The target is the bacterial enamine deaminase RidA.

Target sequence: MYLAGQTALDAEGRIVPGDVVAQFERALSNLLTALRAAGGEPAQLATLTIYIVDMDDYRAHAREIGAVWRRLAGTRYPATSAVGVARLWDAEALVELQGTAVLPA

Starting binder: SITDEEWDELYRLAQAVADDITSIDAMFDFYNYARDVLDKHGLEDDYMPMALIDEDGNVDVLFQYA

Co-folded model of the target and the binder:
Amino acid sequence: MYLAGQTALDAEGRIVPGDVVAQFERALSNLLTALRAAGGEPAQLATLTIYIVDMDDYRAHAREIGAVWRRLAGTRYPATSAVGVARLWDAEALVELQGTAVLPA
Amino acid sequence: SITDEEWDELYRLAQAVADDITSIDAMFDFYNYARDVLDKHGLEDDYMPMALIDEDGNVDVLFQYA
Repeated sequence: MYLAGQTALDAEGRIVPGDVVAQFERALSNLLTALRAAGGEPAQLATLTIYIVDMDDYRAHAREIGAVWRRLAGTRYPATSAVGVARLWDAEALVELQGTAVLPA
Repeated sequence: SITDEEWDELYRLAQAVADDITSIDAMFDFYNYARDVLDKHGLEDDYMPMALIDEDGNVDVLFQYA
């Protein structure tokens, strides 16, 4: 199952205020909300691609981002790639998370 | 600690991801090898391995502490 890419959008379609850690947390929460709506759970994520506008900023916060992942998704990690991009659709977006999941039959 | 041969293979597999970022097979080849390396060194549960591709297409490997 393919999960649509998620940025840190709130219910009004606006990027939440804050740094890359705050936006990663909201984007991950949005991705997990979509996964749960499809009947999945975090451990069923198979792949993850992280699109990153500022790779140096992400690396500087990697420990905090890892802690967010552990809190929201646990310690069963998907196969993950991180890709630097010049920009995302919303100019305020710092990260976008896209993934695949394998749901039980 | 991770050996020079292990680093060479990690970068080779990360480059395969960069060569086709839509390839699920390449992502799992990197992931599975990186997990085996972490497990061999007693670190599997502490780190999330990632293939990094910068905006210019340069490849790196990140073990993100989680």

All structures and binding outcomes here come from computation, and none has been measured in an experiment.

## Round 1: Helix, strands and loop

What does I24→V/Y47→N/E55→S/Q64→R do to the binder? Q64, on its second strand, hydrogen-bonds to target Y58 and packs against Y58, A62, I65 and G66. Loop residue E55 contacts target V85 and A86, while I24 and Y47 only graze the target.

The variant is predicted to bind far worse than the parent sequence, the best design so far. R64 loses the hydrogen bond and close packing, and S55 rests only on target G84. Arginine may fit poorly in glutamine's niche, though the other substitutions could share the blame.

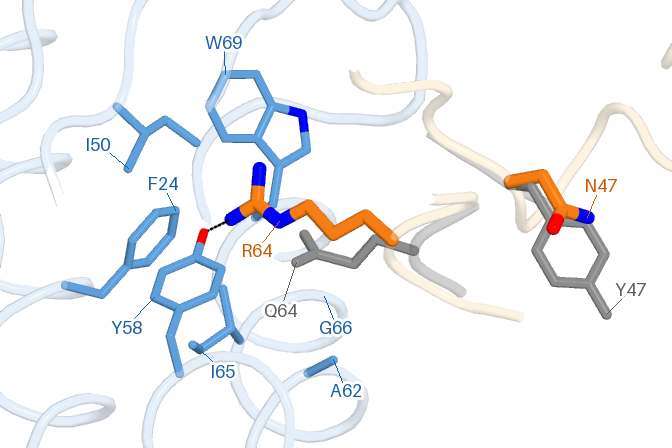
Q64→R and Y47→N, with target Y58, A62 and I65; old side chains are gray, new ones orange and target residues blue. Each close-up shows one of several predicted models, with close polar atoms joined by dashes; only those that persist from model to model count as bonds in the text.

## Round 2: Aromatics on the second helix

How does M27→Y/F28→I/Y47→E fare? Binder M27 and F28 both lie against target T47 and A79, with F28 also reaching A46. Y47 brushes target Y77.

Predicted binding is worse. Y27 adds hydrogen bonds to target T49 and S81, but I28 hardly reaches the surface, E47 loses touch, and binder Y31 stops packing on target Y77 and P78. The new bonds may not repay the lost packing.

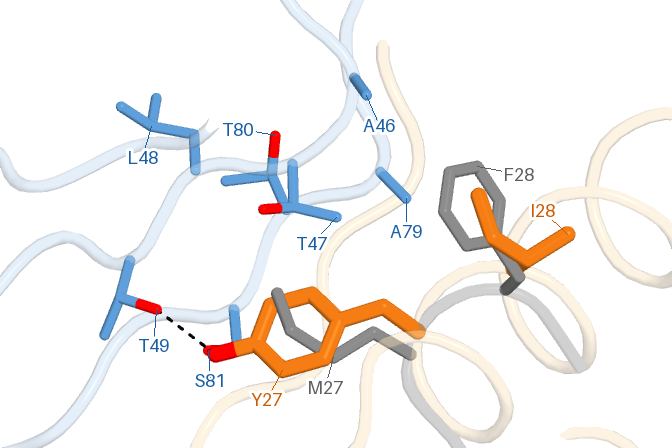
M27→Y and F28→I, with target T47, T49, A79 and S81.

## Round 3: A different ring

What about Y31→H alone? This helix tyrosine hydrogen-bonds to the backbone of target Y77 and packs against Y77, P78 and A79.

The design is predicted to bind better and becomes the parent sequence. Histidine keeps the hydrogen bond and the packing on Y77 and A79. Its smaller ring may sit more comfortably, but the contacts do not explain the gain.

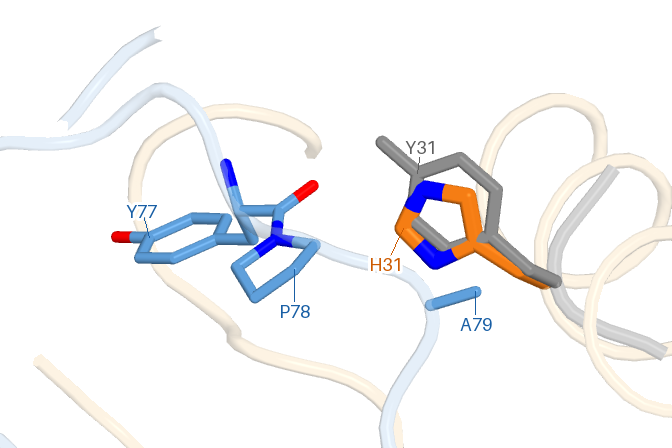
Y31→H, with target Y77, P78 and A79.

## Round 4: Around the tail

Where does D46→E/P49→R/Y65→R/A66→I lead? Binder Y65 lies against target R63, and A66 contacts target G66, Y77 and R70. D46 and P49 touch only lightly.

It leads to far worse predicted binding. I66 finds target W69 and T75, but R65 leaves R63, and binder H31 and D45 lose their hydrogen bonds to the target's Y77. Placing arginine beside arginine plausibly adds repulsion.

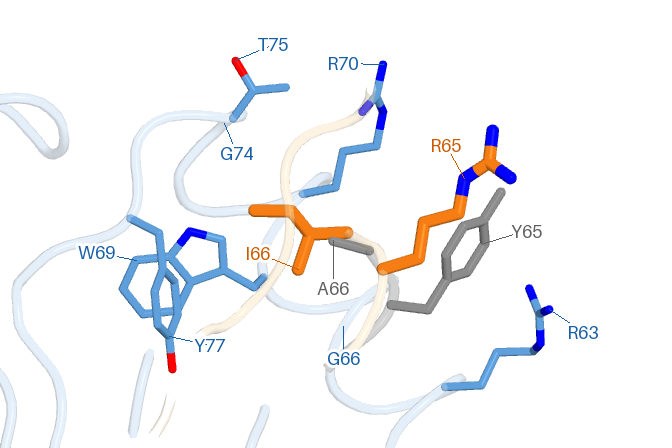
A66→I and Y65→R, with target R63, W69, T75 and Y77.

## Round 5: Changes in size

What follows from F28→I/E44→D/M50→G/A66→Y? Binder M50, on the first strand, packs against the target's I50 and T80. F28 covers target A46, T47 and A79, while A66 and, faintly, E44 touch target Y77.

This combination is predicted to bind much worse. G50 and I28 make only glancing contact, and Y66 and D44 miss Y77. Stripping hydrophobic bulk from positions 28 and 50 is a likely cost.

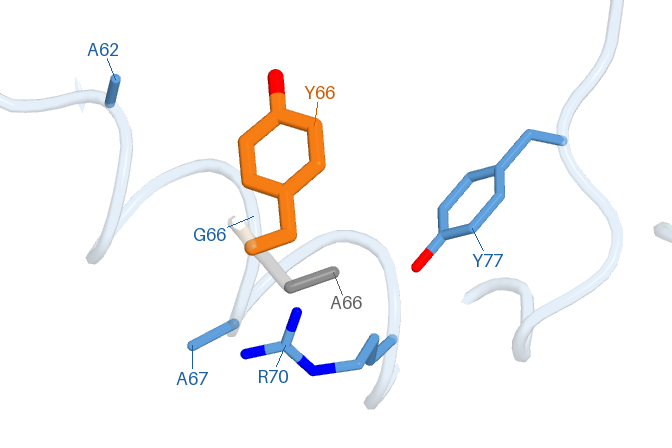
A66→Y, with target G66, R70 and Y77.

## Round 6: The paired strand

Does A51→V matter? Binder A51 pairs with the target's strand through backbone hydrogen bonds to T80 and A82.

Predicted binding is essentially unchanged, and the parent sequence stays. Valine makes the same bonds, probably because the backbone does the work here.

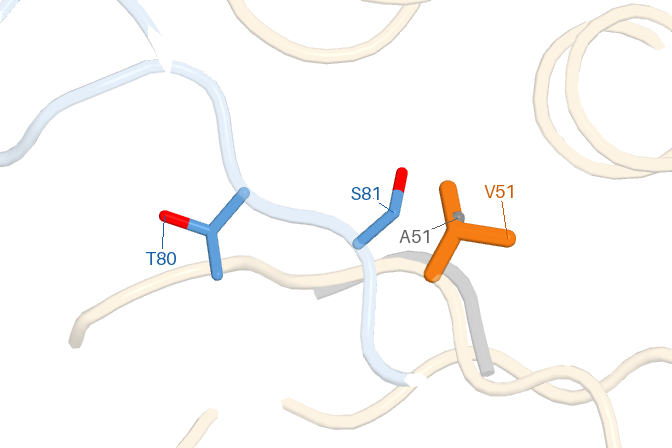
A51→V, with target T80 and S81.

## Round 7: Rearranging charge

What comes of I24→E/E55→R/Y65→E? Binder I24 skims target Y2 and T47, E55 packs on target V85 and A86 and bonds to the A86 backbone, and Y65 rests on target R63.

The result is predicted to bind better, so all three substitutions carry forward. E65 forms a salt bridge with R63, and E24 settles against T47. R55 gives up the hydrogen bond but spans G84 through A86. Binder D46 also pairs with target R70. Matching the target's arginines with acids may help, although no substitution is tested alone.

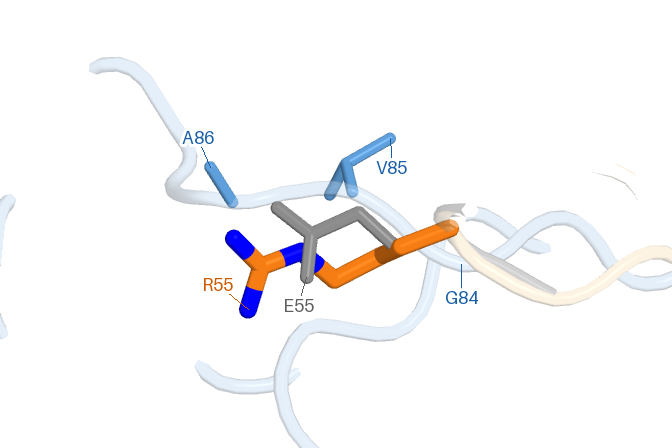
E55→R, with target G84, V85 and A86.

## Round 8: Glycine in a loop

What happens with D45→G? This binder loop residue touches target T75, and its backbone hydrogen-bonds to target Y77.

The variant is predicted to bind about as well, and is not kept. G45 holds the Y77 bond and adds a backbone bond to target R70, while the T75 contact and binder D46's salt bridge disappear. These changes may cancel out.

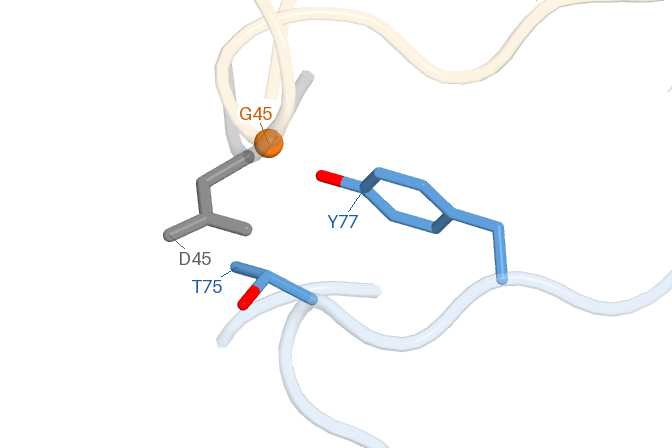
D45→G, with target T75 and Y77.

## Round 9: On and off the interface

How does the binder take H41→Y/D45→F/M50→I/V59→P? D45 contacts target T75 and Y77, and M50 meets the target's I50 and T80. H41 and V59 have no lasting target contact.

Predicted binding is better, making this the new parent sequence. Binder I50 lies along target T80, S81 and A82, and F45 adds a backbone bond to target R70. Y41 and P59 still make no steady contact. Isoleucine's branched side chain suits strands and may improve the fit, but the credit belongs to the set.

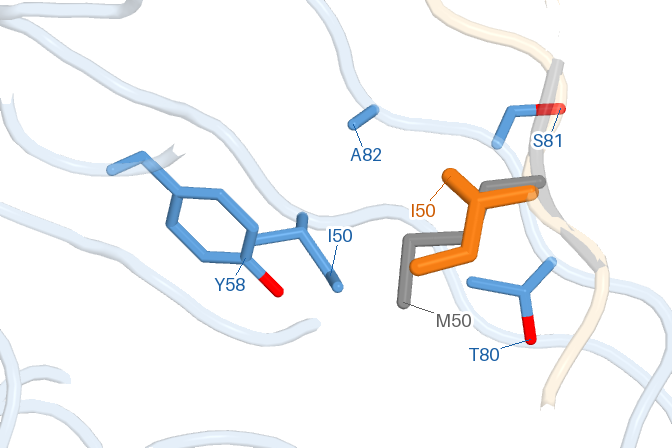
M50→I, with target T80, S81 and A82.

## Round 10: Helix, strand and tail

What is the effect of M27→G/D54→S/E65→Q? Binder M27 packs against target T47, A79 and T80, D54 grazes target G84, and E65 pairs with target R63.

The variant is predicted to bind far worse, with no reliable placement on the target. Glycine removes a packing side chain and tends to destabilize helices, while glutamine cannot form a salt bridge. Either could contribute.

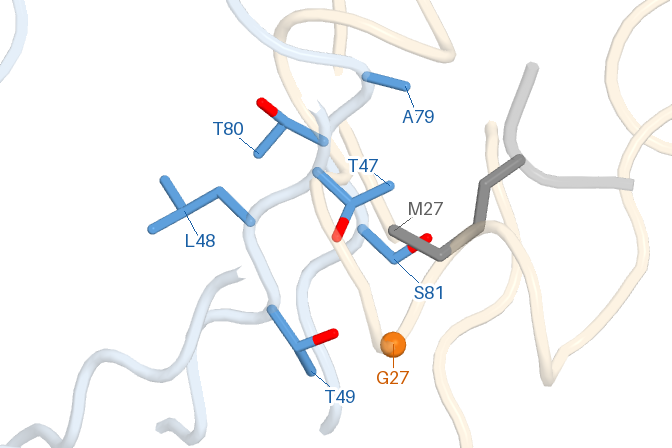
M27→G laid onto the parent sequence's pose, with target T47, A79 and T80.

## Round 11: Ring or branch

What does F45→I change? Binder F45 touches target T75 and bonds through its backbone to target R70 and Y77.

Predicted binding holds level, so F45 stays. Isoleucine keeps the T75 and Y77 contacts but loses the R70 bond. The aromatic ring appears dispensable.

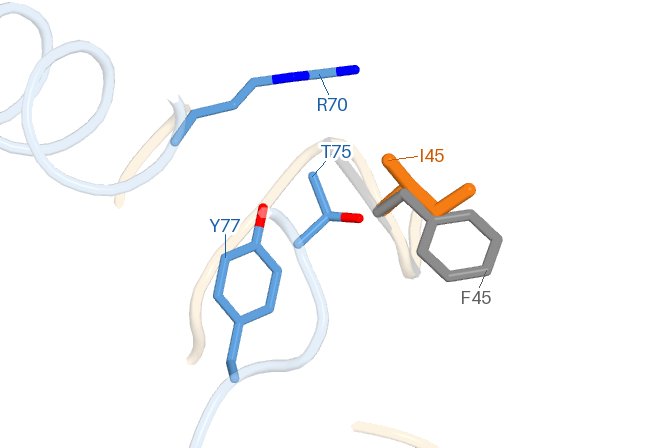
F45→I, with target R70, T75 and Y77.

## Round 12: Swapping charged residues

How does E24→M/A51→L/R55→Y/D60→Q turn out? Binder E24 touches target T47, A51 pairs with the target strand, R55 spans target G84 through A86, and D60 forms a salt bridge with target R59.

The design is predicted to bind far worse. M24 keeps its contact, but Q60 offers R59 only a hydrogen bond and Y55 misses A86. L51 presses on target S81, while binder I50 loses S81 and A82. The lost charge pair and a crowded strand are both possible causes.

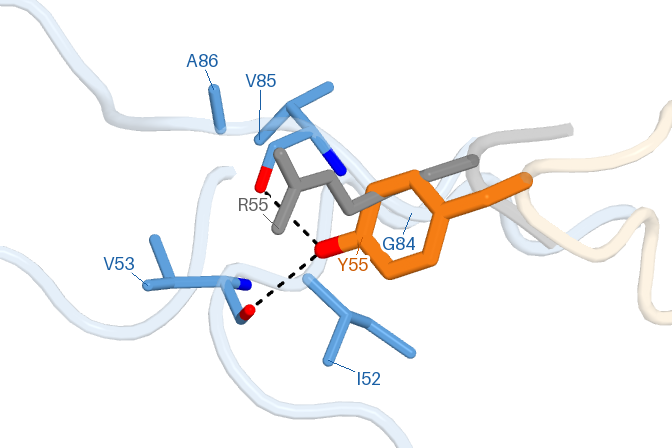
R55→Y, with target G84, V85 and A86.

## Round 13: An added hydroxyl

What does F28→Y do? The binder's phenylalanine covers target A46, T47 and A79.

There is no clear change in predicted binding, and the parent sequence stands. Tyrosine covers the same patch, suggesting that the ring matters and the hydroxyl adds little.

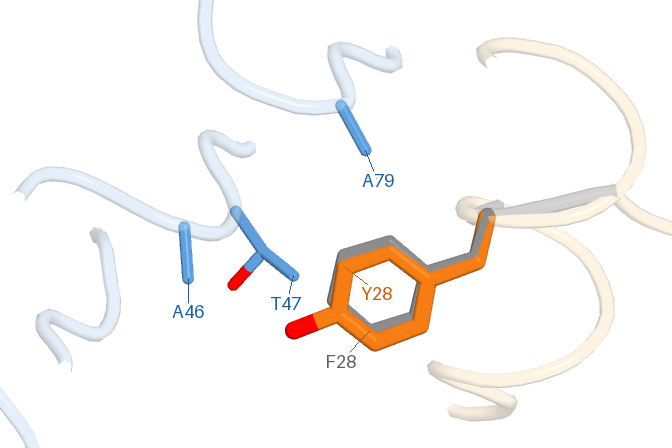
F28→Y, with target A46, T47 and A79.

## Round 14: More polar side chains

What about F28→T/A51→N/L62→Y? Besides F28's packing and A51's strand pairing, this involves binder L62, which skims target Y58 and A62.

Predicted binding is far worse, and no dependable complex emerges. Threonine cannot cover what a ring does, and asparagine tends to be a poor strand former, so both are suspects.

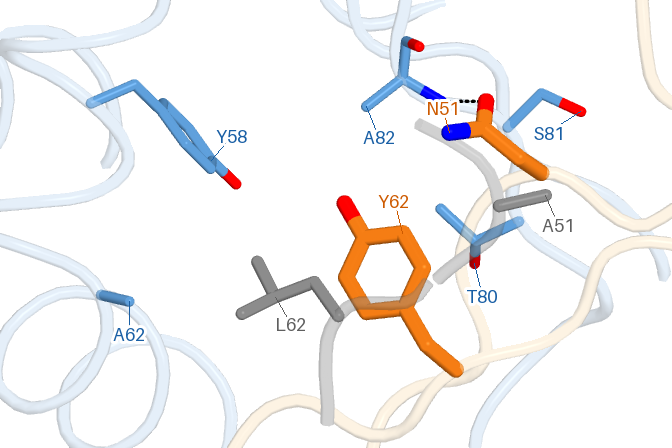
A51→N and L62→Y, with target Y58, A62, T80 and A82.

## Round 15: Along the sheet

Where does F45→Q/I50→E/R55→A/D60→S leave the binder? These residues respectively contact the target's T75 loop, T80 strand, V85 loop and R59.

It is predicted to bind much worse, and its position on the target is uncertain. E50 would put a charge into a packed site, while A55 and S60 would surrender reach and a salt bridge. Their effects cannot be separated.

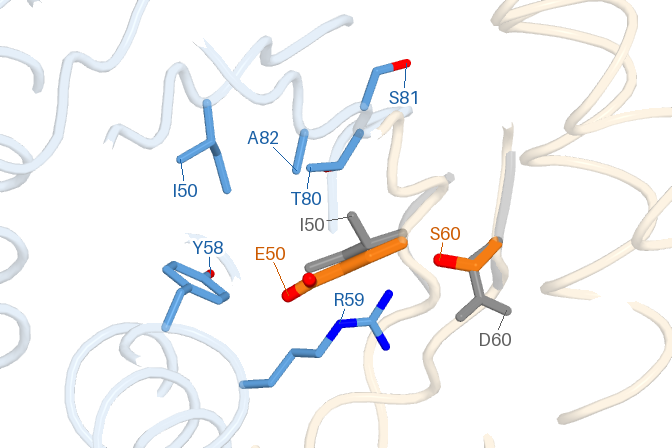
I50→E and D60→S laid onto the parent sequence's pose, with target R59, T80 and A82.

## Round 16: Lysine, threonine and phenylalanine

What results from E24→K/M27→T/M48→F? Binder E24 and M27 touch target T47, and M48 nestles among target W69, Y77, P78 and T80.

Here predicted binding is far worse, without a trustworthy pose. A rigid ring may not fit where flexible methionine does, and threonine shortens the reach of position 27, but these remain guesses.

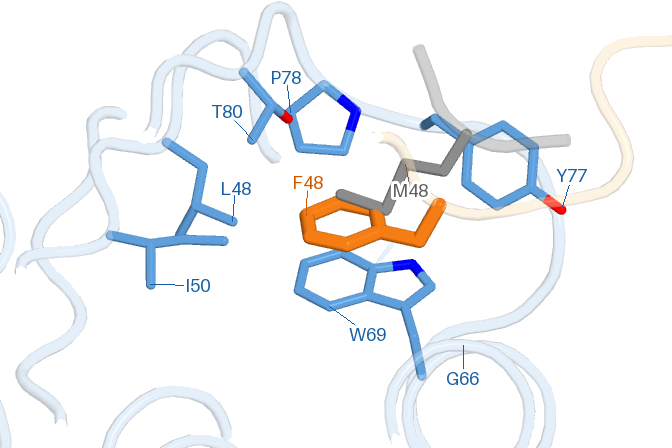
M48→F laid onto the parent sequence's pose, with target W69, Y77, P78 and T80.

## What the target favors

The best design comes from round 9 and is predicted to bind far better than the start. It carries I24→E/Y31→H/H41→Y/D45→F/M50→I/E55→R/V59→P/Y65→E.

Final binder: SITDEEWDELYRLAQAVADDITSEDAMFDFHNYARDVLDKYGLEFDYMPIALIDRDGNPDVLFQEA

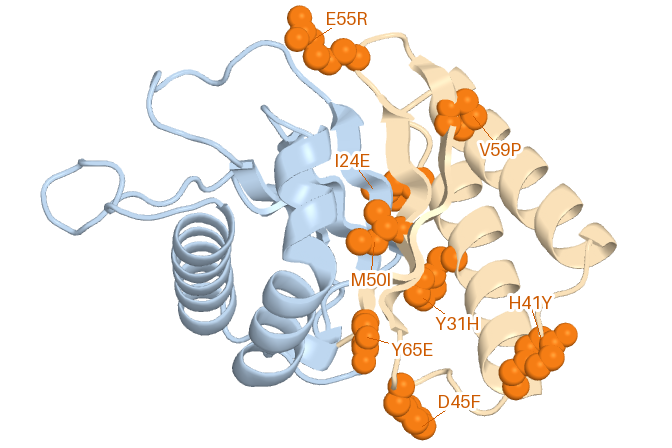
The final complex, with the target pale blue, the binder pale orange and the changed side chains as orange spheres.

The predictions favor a binder strand whose residues 51 and 53 pair with target T80, A82 and G84, supported by hydrophobic M48 and I50. Alanine or valine serves at 51. On the helix, they favor methionine at 27 and an aromatic ring at 28 over target T47 and A79, with histidine at 31 bonding to the target's Y77 backbone.

Around this core, the best design has acids at 60 and 65 facing target R59 and R63, glutamine at 64 against target Y58, and arginine at 55 along target G84 through A86. Position 45 works largely through its backbone and accepts varied side chains.

The predictions argue against shrinking binder positions 27, 28 or 50, charging position 50, enlarging 64 or 66, and removing the acids that face the target's arginines. Those warnings come from combined substitutions, so each is less certain than the single-substitution results at 28, 31, 45 and 51.